# Reshaping a nanobody against the nucleoid-associated protein Bind_0255

The surface covered by this nanobody lay on Bind_0255, a nucleoid-associated protein from Beijerinckia indica subsp. indica. It consisted mainly of a helix bearing acidic and aliphatic side chains, the segment leading into that helix, and a neighbouring glycine-rich loop.

Target sequence: MKDMMGLLKQAQAMQAKVQDMQAALEQITVEGHAGGGLVKITLTVKGQIRSVSIDPSLLKPEEKEIVEDLVALAYENARHQAEQIMEEKMREVTGGMQLPF

Starting nanobody (VHH, 124 residues): EVQLLESGGGEVQPGGSLRLSCAASGFTLSSYDMSWYRQAPGKQREWVSIILRSGILIYAESVKGRFTISRDNAKNTLYLQMSSLRAEDTAVYYCARINKKRGRPLRQEAADYWGQGTLVTVKP

A model of the two together, with the target as the first chain:
């Protein structure tokens, strides 16, 4: 009974920490770049797009394919950053915690 | 007949510099988007940089700030100035003429003509 009560309290504390981290993550953004900054994409760490910025010099019909490629590259850059931050935050929340199950 | 001929490769120490040239014949270089690609041993060919016919310069993130693409329209020649070279820059470097009707311009499928390549070796 004592061991089960301790496990329940640890699980509830971890769940609260994860919920707090989830809320904080909504406020963290990363900015991905491509083309030396000609295209920039801002994502939340959870992957929601906040903005897309495209340099006006690229806004010509003949540059459509270049713009599309740079958007994809900027997104991948931002996504990798977001994944690294998510991993760091989960490690901070769960680091040192020991659950018997 | 369209031809591309790279030159300027060689061995260099880490932190060193090289300038690659790509002499074009059979077409006006400034009328096309032109790219540099590289292929390390055992790896897939990867895009390095492109100069658009409009003059816009675009770089892969791995080379930004270290490499500079340029062209000399009077000599019909494309250049890649490489600086702060690292071991991971060791590769055969290719210039390519881009035809956007063949595929997406930053993908190698869009290249309709390739040079034979020039080897760059950065010593460990």
């Amino acid at each position: 009974m004592k061991d089960m009560m301790g496990l329940l309290k640890q699980a509830q504390a971890m769940q609260a920490k994860v919920q707090d981290m989830q809320a904080a993550l909504e406020q963290i953004t990363v900015e991905g770049h491509a083309g030396g900054g000609l295209v920039k994409i801002t994502l939340t760490v959870k992957g929601q797009i906040r903005s897309v910025s495209i340099d006006p010099s690229l806004l010509k019909p003949e540059e459509k394919e270049i713009v599309e490629d740079l958007v994809a590259l900027a997104y991948e850059n931002a996504r990798h950053q977001a994944e690294q931050i998510m991993e760091e935050k989960m490690r901070e929340v769960t680091g040192g915690m020991q659950l018997p199950f | 007949e369209v031809q591309l001929l790279e030159s300027g490769g060689g061995e260099v120490q880490p932190g060193g510099s090289l300038r690659l040239s790509c002499a074009a014949s059979g077409f006006t270089l400034s009328s096309y988007d032109m790219s540099w690609y590289r292929q390390a041993p055992g790896k897939q060919r990867e895009w390095v940089s492109i100069i658009l016919r409009s003059g816009i310069l675009i770089y892969a993130e791995s080379v930004k700030g270290r490499f500079t693409i340029s062209r000399d329209n009077a000599k019909n020649t494309l250049y890649l100035q490489m600086s702060s070279l690292r071991a991971e820059d060791t590769a055969v470097y290719y210039c390519a003429r881009i035809n956007k009707k063949r595929g997406r311009p930053l993908r190698q499928e869009a290249a309709d003509y390739w040079g034979q390549g020039t080897l760059v070796t950065v010593k460990p």

Residues are numbered sequentially along each chain, not by an antibody scheme. All structures and effects on binding described here were computed, and none was measured in a laboratory.

At the start, the binder's CDR3 lay along the helix. R104 formed salt bridges with target E68 and D69, P105 rested on target E65 and I66, and L106 met target I66 and D69. In CDR2, L52 touched target I66, I56 lay against target S57 and L58, and I58 reached target G35 and L70. Each variant was built from the best design so far, called the working design, and compared with it.

## 1. G103K

For binding to the target, G103K was predicted to be beneficial. The CDR3 glycine had made no steady contact, and the lysine only grazed target E65. Elsewhere, binder K100 lost its hydrogen bond to the backbone of target E62, and binder R104 lost its salt bridge to target E68.

These contacts do not explain the gain. Positive charge near an acidic surface may have helped, or replacing glycine may have restrained the loop. G103K entered the working design.

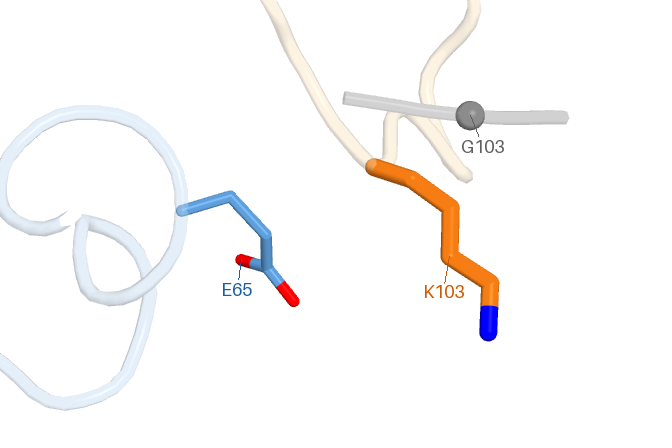
G103K beside target E65, with the old side chain in gray, the new one in orange and the target residue in blue. These views use one predicted model apiece and draw its polar contacts as dashes; some don't hold up in repeat predictions, and the text doesn't count them.

## 2. K103R

In mutant K103R, predicted binding was essentially preserved. The lysine's light touch on target E65 gave way to an arginine with no steady partner. Both side chains are long and positive, and the result suggests that the touch itself mattered little. The working design kept K103.

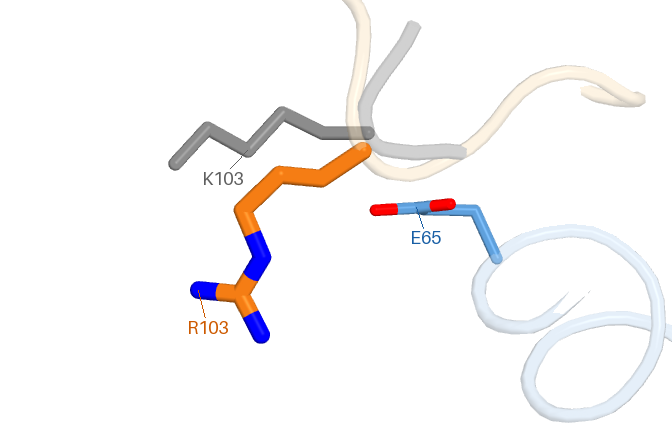
K103R shown with target E65.

## 3. I56V+K103N+L106R

The bottom line on I56V+K103N+L106R was much poorer predicted binding. The variant could not be placed reliably on the target, so its contacts are unknown. Previously, I56 had rested on target L58 and K103 had brushed target E65. L106 had nestled against target I66, D69 and L70, with its backbone hydrogen-bonded to that aspartate.

Forcing a charged arginine into this largely nonpolar site is a plausible cause, although the shorter valine and the loss of the lysine could also have contributed. The variant was discarded.

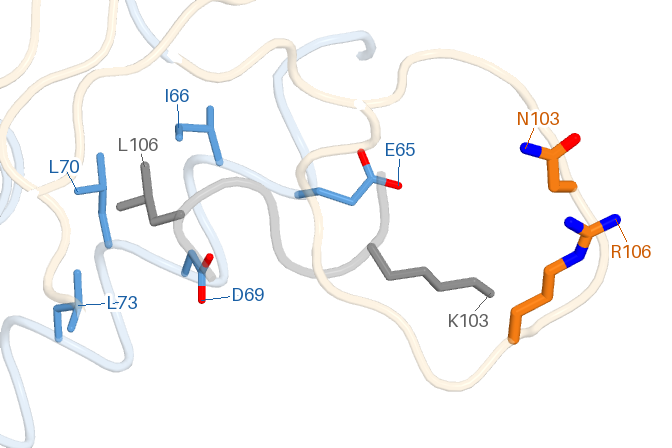
L106R and K103N laid onto the earlier design's pose, with target E65, I66, D69, L70 and L73.

## 4. L29I+S31D+R102G

When L29I+S31D+R102G was applied to the binder, computed binding stayed about flat. CDR1 positions 29 and 31 had no steady target contact before or after, and CDR3 position 102 skimmed target E65 as either arginine or glycine.

Binder L52 gained packing against target E63, while binder K100 gained a salt bridge to that glutamate and a hydrogen bond to the backbone of target E62. These additions brought no clear net benefit, and the substitutions were not kept.

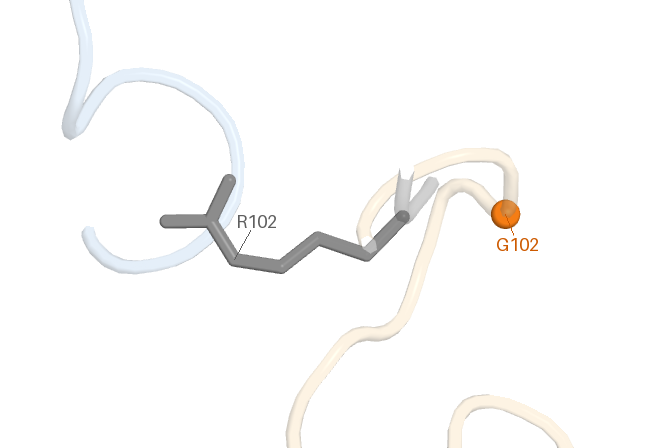
R102G, with the old binder laid onto the new pose and no target residue close enough to draw.

## 5. R102A+R104H

As for R102A+R104H, predicted binding improved. Alanine at 102 retained the arginine's faint contact with target E65. At 104, arginine had lain against target D69 and formed a salt bridge with it, whereas histidine made a hydrogen bond to the same residue.

A compact histidine has less flexibility to lose on binding than an arginine, which may have favored it here, but the two substitutions were not tested separately. Both joined the working design.

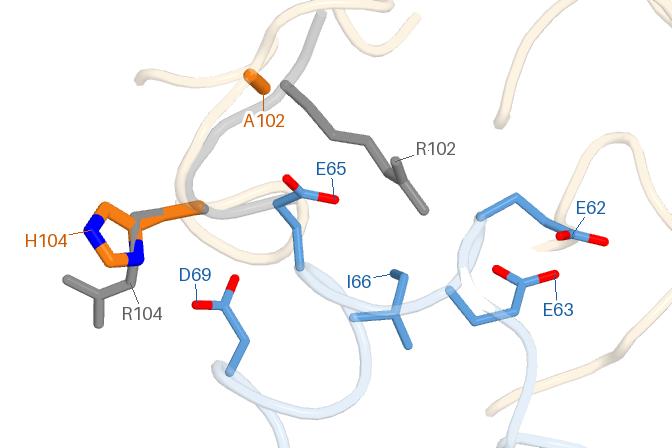
R104H and R102A with target E62, E63, E65, I66 and D69.

## 6. S54A+H104D

For modelled binding, S54A+H104D was severely harmful. No dependable pose emerged. In the working design, S54 in CDR2 had hydrogen-bonded to target E63, and H104 to target D69.

Alanine lacks the serine hydroxyl, and aspartate would set a negative charge beside the target's carboxylate. Lost hydrogen bonding and repulsion are both reasonable explanations, with their shares unresolved. Neither substitution was retained.

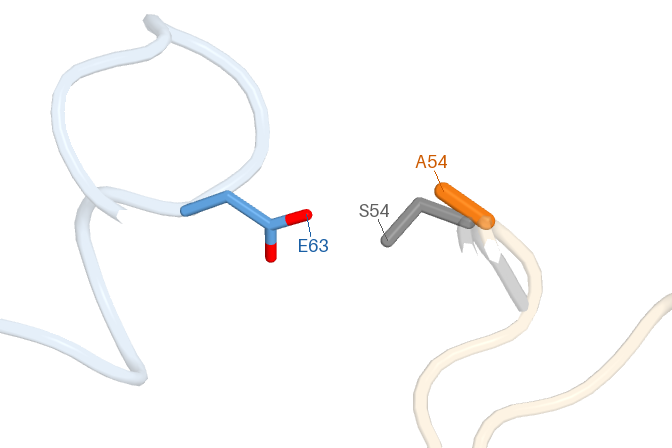
S54A laid onto the earlier design's pose, with target E63.

## 7. K103N+H104Y

Mutant K103N+H104Y showed diminished binding in the prediction. K103 had lightly touched target E65 and D69, while asparagine reached only the glutamate. Tyrosine at 104 leaned against target D69 without the histidine's hydrogen bond.

Elsewhere, binder I56 gained contact with target E63, binder I58 with target I66, and framework K64 formed a hydrogen bond to the backbone of target G36. Framework E61 lost its packing against target A34. The missing bond at 104 or the missing charge at 103 may have outweighed the gains. The working design was unchanged.

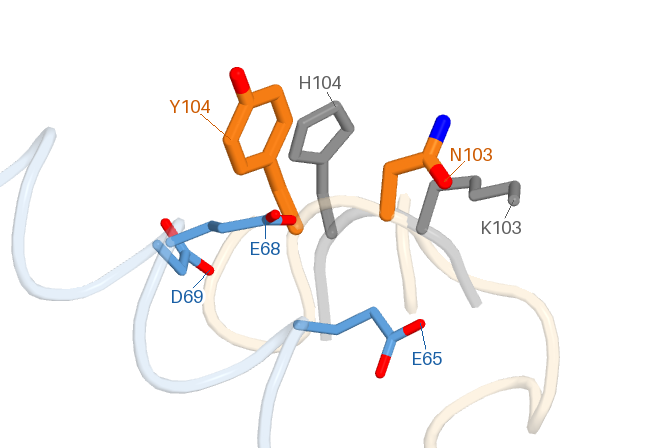
H104Y and K103N with target E65, E68 and D69.

## 8. H104A

The verdict on H104A was poorer predicted binding. The hydrogen bond to target D69 was reduced to a marginal touch. Binder I58 again gained contact with target I66, and binder E61 again lost its packing against target A34.

This single substitution isolated position 104. It supports the inference that the histidine's polar bond, and perhaps the pose it helped to hold, contributed to the interface. H104 stayed.

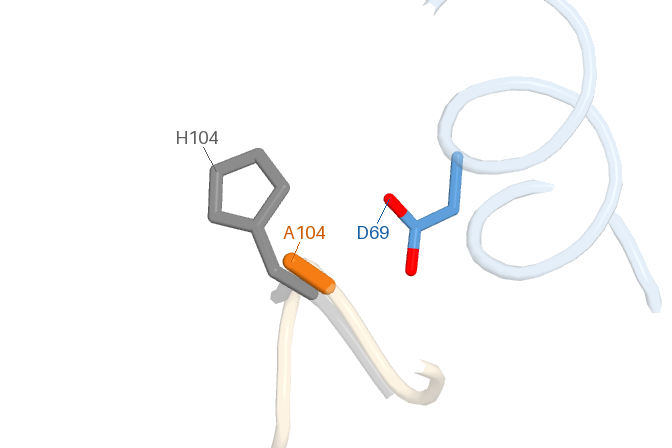
H104A beside target D69.

## 9. L52F+I56V+L106M

With L52F+I56V+L106M applied, computed binding went down sharply. The variant had no trustworthy placement. The original residues had all made nonpolar contacts: L52 with target I66, I56 with target L58, and L106 with target I66 and L70, alongside its contact with target D69.

The replacements were hydrophobic too, but phenylalanine is bulkier, valine shorter and methionine unbranched. Shape therefore seemed to matter at one or more of these sites. None was carried forward.

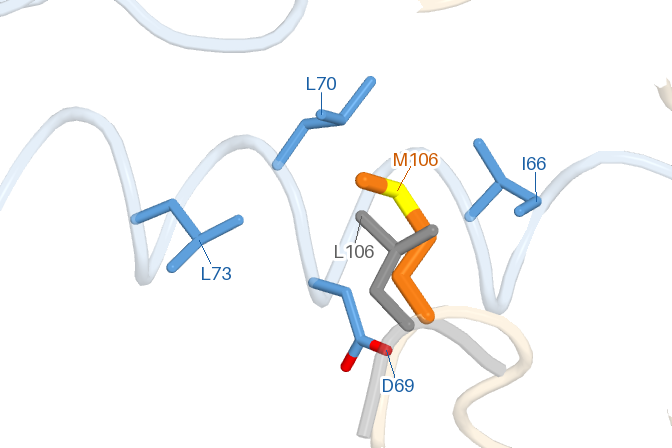
L106M laid onto the earlier design's pose, with target I66, D69, L70 and L73.

## 10. I50L+I58F

In the case of I50L+I58F, predicted binding suffered greatly. No reliable bound arrangement was found. Of these CDR2 residues, I50 had only brushed target I66, whereas I58 had fitted against target G35, L38 and L70, where the glycine-rich loop meets the helix.

An aromatic ring may have been too large for that junction, though an effect of the altered branching at 50 cannot be excluded. Both isoleucines remained.

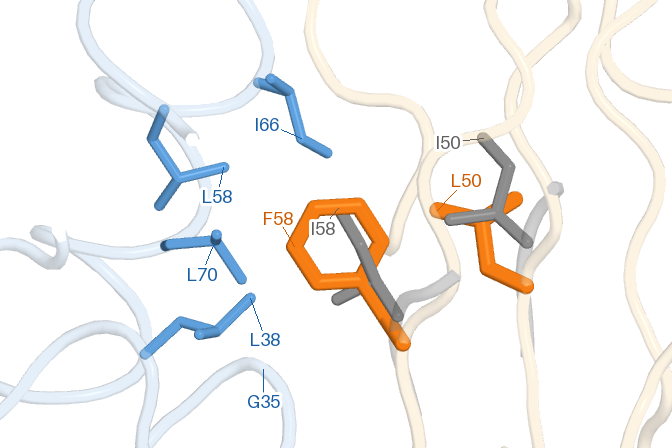
I58F and I50L with target G35, L38, L58, I66 and L70.

## 11. D33K+K100P

For binding to the target, D33K+K100P was computed to be beneficial. Binder D33 in CDR1 had lacked a steady contact, and in the starting design it had sat near the like charge of target E63. Lysine formed a salt bridge with that glutamate and lay against target I66. CDR3 position 100 had no steady contact as lysine or proline.

Target E63 also gained packing from binder L52 and lost its hydrogen bond to binder S54. The charge reversal offers the most direct explanation, although proline may have helped by stiffening CDR3. Both substitutions were adopted.

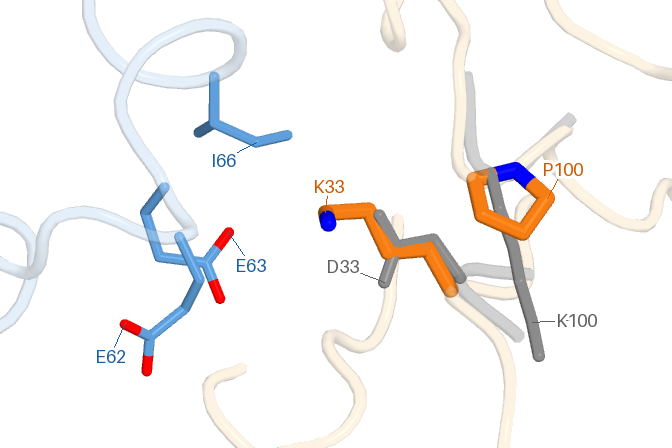
D33K and K100P with target E62, E63 and I66.

## 12. N99S+Q108P

Mutant N99S+Q108P left predicted binding about where it was. Neither CDR3 position engaged the target steadily before or after. The loop apparently tolerated a smaller polar residue and a proline at these sites, but the working design was left as it stood.

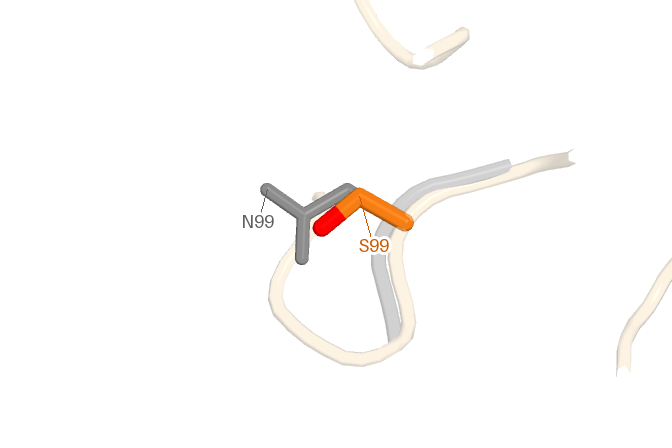
N99S, with no target residue near enough to be drawn.

## 13. I50T+R107P

The net result of I50T+R107P was poorer modelled binding. Threonine gave up the slight contact between I50 and target I66, while CDR3 position 107 continued to graze target D69. Binder I58 exchanged contact with target L38 for target I66, and binder E61 lost a hydrogen bond to the backbone of target A34.

A polar residue beside the hydrophobic patch, or a proline next to binder L106, may have shifted the fit. The variant was set aside.

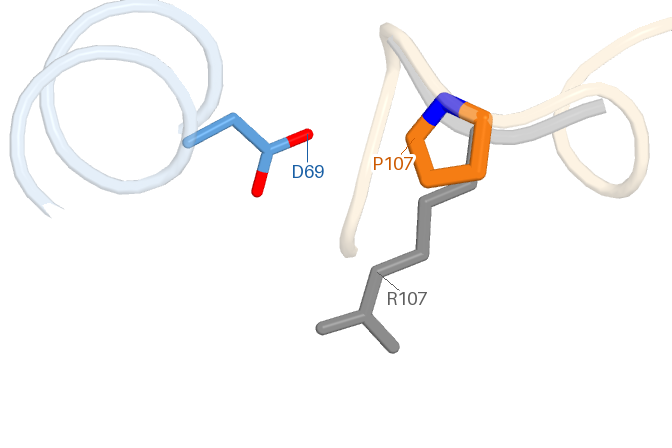
R107P beside target D69.

## 14. K33G+Y59N+R107Y

Once K33G+Y59N+R107Y was introduced, predicted binding fell steeply. The complex could not be modelled with confidence. Glycine removed the side chain that had paired with target E63 and rested on target I66. Y59 in CDR2 had shared a backbone-to-backbone hydrogen bond with target G36, and R107 had made only glancing contact with target D69.

Losing the lysine probably contributed. Asparagine could in principle keep the backbone bond, but might support that stretch of CDR2 less well than tyrosine. All three substitutions were dropped.

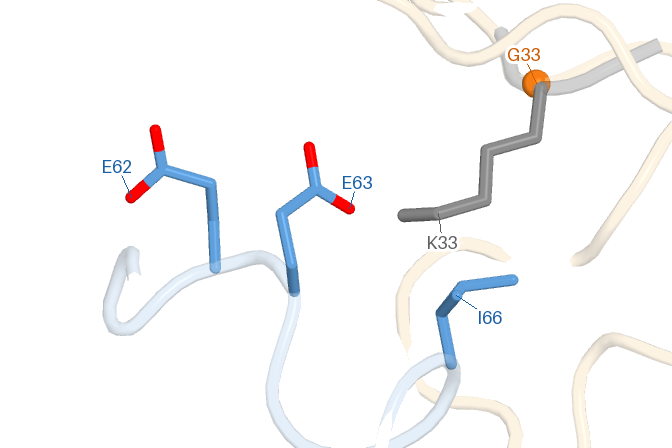
K33G with target E62, E63 and I66.

## 15. S31D+L57P

As for S31D+L57P, computed binding was largely unaffected. Position 31 still had no steady partner, and CDR2 position 57 just reached target L38 as either leucine or proline. Both side chains appeared peripheral to the interface, and neither change was taken up.

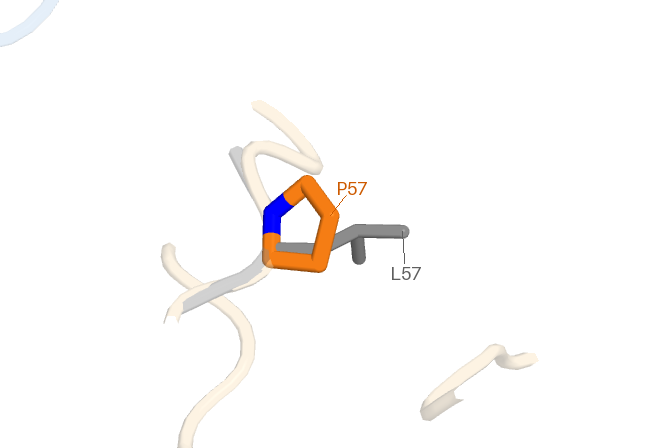
L57P, with no target residue within drawing distance.

## 16. K33D+H104R

For predicted binding, K33D+H104R was very harmful. Both substitutions restored starting residues. Aspartate lost the salt bridge to target E63 and the contact with target I66, while arginine replaced the histidine's hydrogen bond to target D69 with packing and a salt bridge.

Binder S54 regained its hydrogen bond to target E63, and binder I56 its contact with target L58. However, binder L52 came away from target E63, and binder E61 lost a hydrogen bond to the backbone of target G37. The result agreed with variants 5 and 11, without showing which reversal cost more. K33 and H104 were retained.

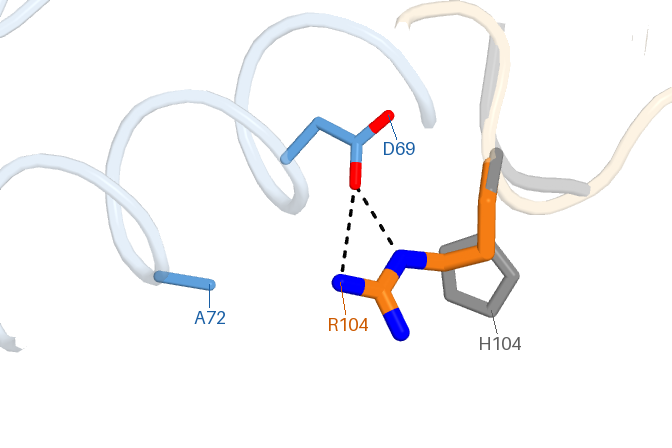
H104R with target D69 and A72.

## 17. S31D+I56M+Q108P

In mutant S31D+I56M+Q108P, predicted binding was enhanced. In the working design, I56 had rested only on target S57, whereas methionine extended across target L38, S57 and L58. Positions 31 and 108 remained without steady contacts.

The longer, flexible side chain plausibly covered this leucine-lined patch better. S31D and Q108P had each appeared in neutral variants, which points toward I56M, though it was never tested alone. All three were kept.

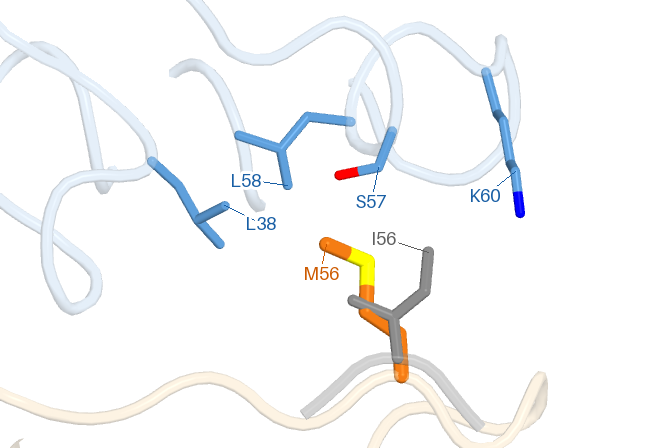
I56M with target L38, S57, L58 and K60.

## The final design and what the target wants

Variant 17 was the best overall, carrying S31D+D33K+I56M+K100P+R102A+G103K+R104H+Q108P relative to the start. Its predicted binding was far better than the starting nanobody's, and its interface was modelled with moderate confidence.

Final sequence: EVQLLESGGGEVQPGGSLRLSCAASGFTLSDYKMSWYRQAPGKQREWVSIILRSGMLIYAESVKGRFTISRDNAKNTLYLQMSSLRAEDTAVYYCARINPKAKHPLRPEAADYWGQGTLVTVKP

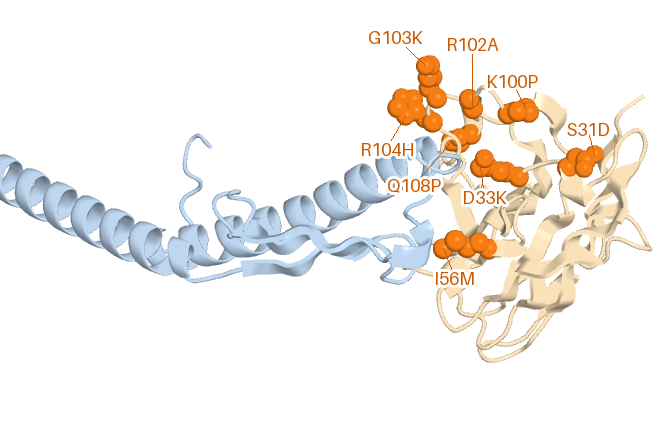
The whole final complex, with the target in pale blue, the binder in pale orange and side chains that differ from the start as orange spheres.

The predictions favored a binder that gave the target's acidic residues suitable partners: lysine at 33 for target E63, and a hydrogen-bonding histidine at 104 for target D69. Lysine or arginine suited nearby position 103.

They also favored closely fitting, nonaromatic hydrophobic side chains at the centre. Binder L52, P105 and L106 surrounded target I66, binder I58 and L106 covered target L70, and binder M56 reached target L38 and L58. The glycine-rich loop was held through its backbone, with binder Y59 bonded to target G36 and framework E61 to target A34 through G37. Framework W47 and K64 added packing against target L73 and G36, respectively, although these framework residues were never varied.

The predictions disfavored alanine at 104, as well as variants that put aspartate at 33 or 104, removed the side chain at 33, introduced phenylalanine at 52 or 58, shortened 56 to valine, or replaced I50 or L106. Apart from H104A, these warnings came from combined substitutions. Together they suggest keeping negative charge away from the target's carboxylates and preserving the shape of the hydrophobic centre.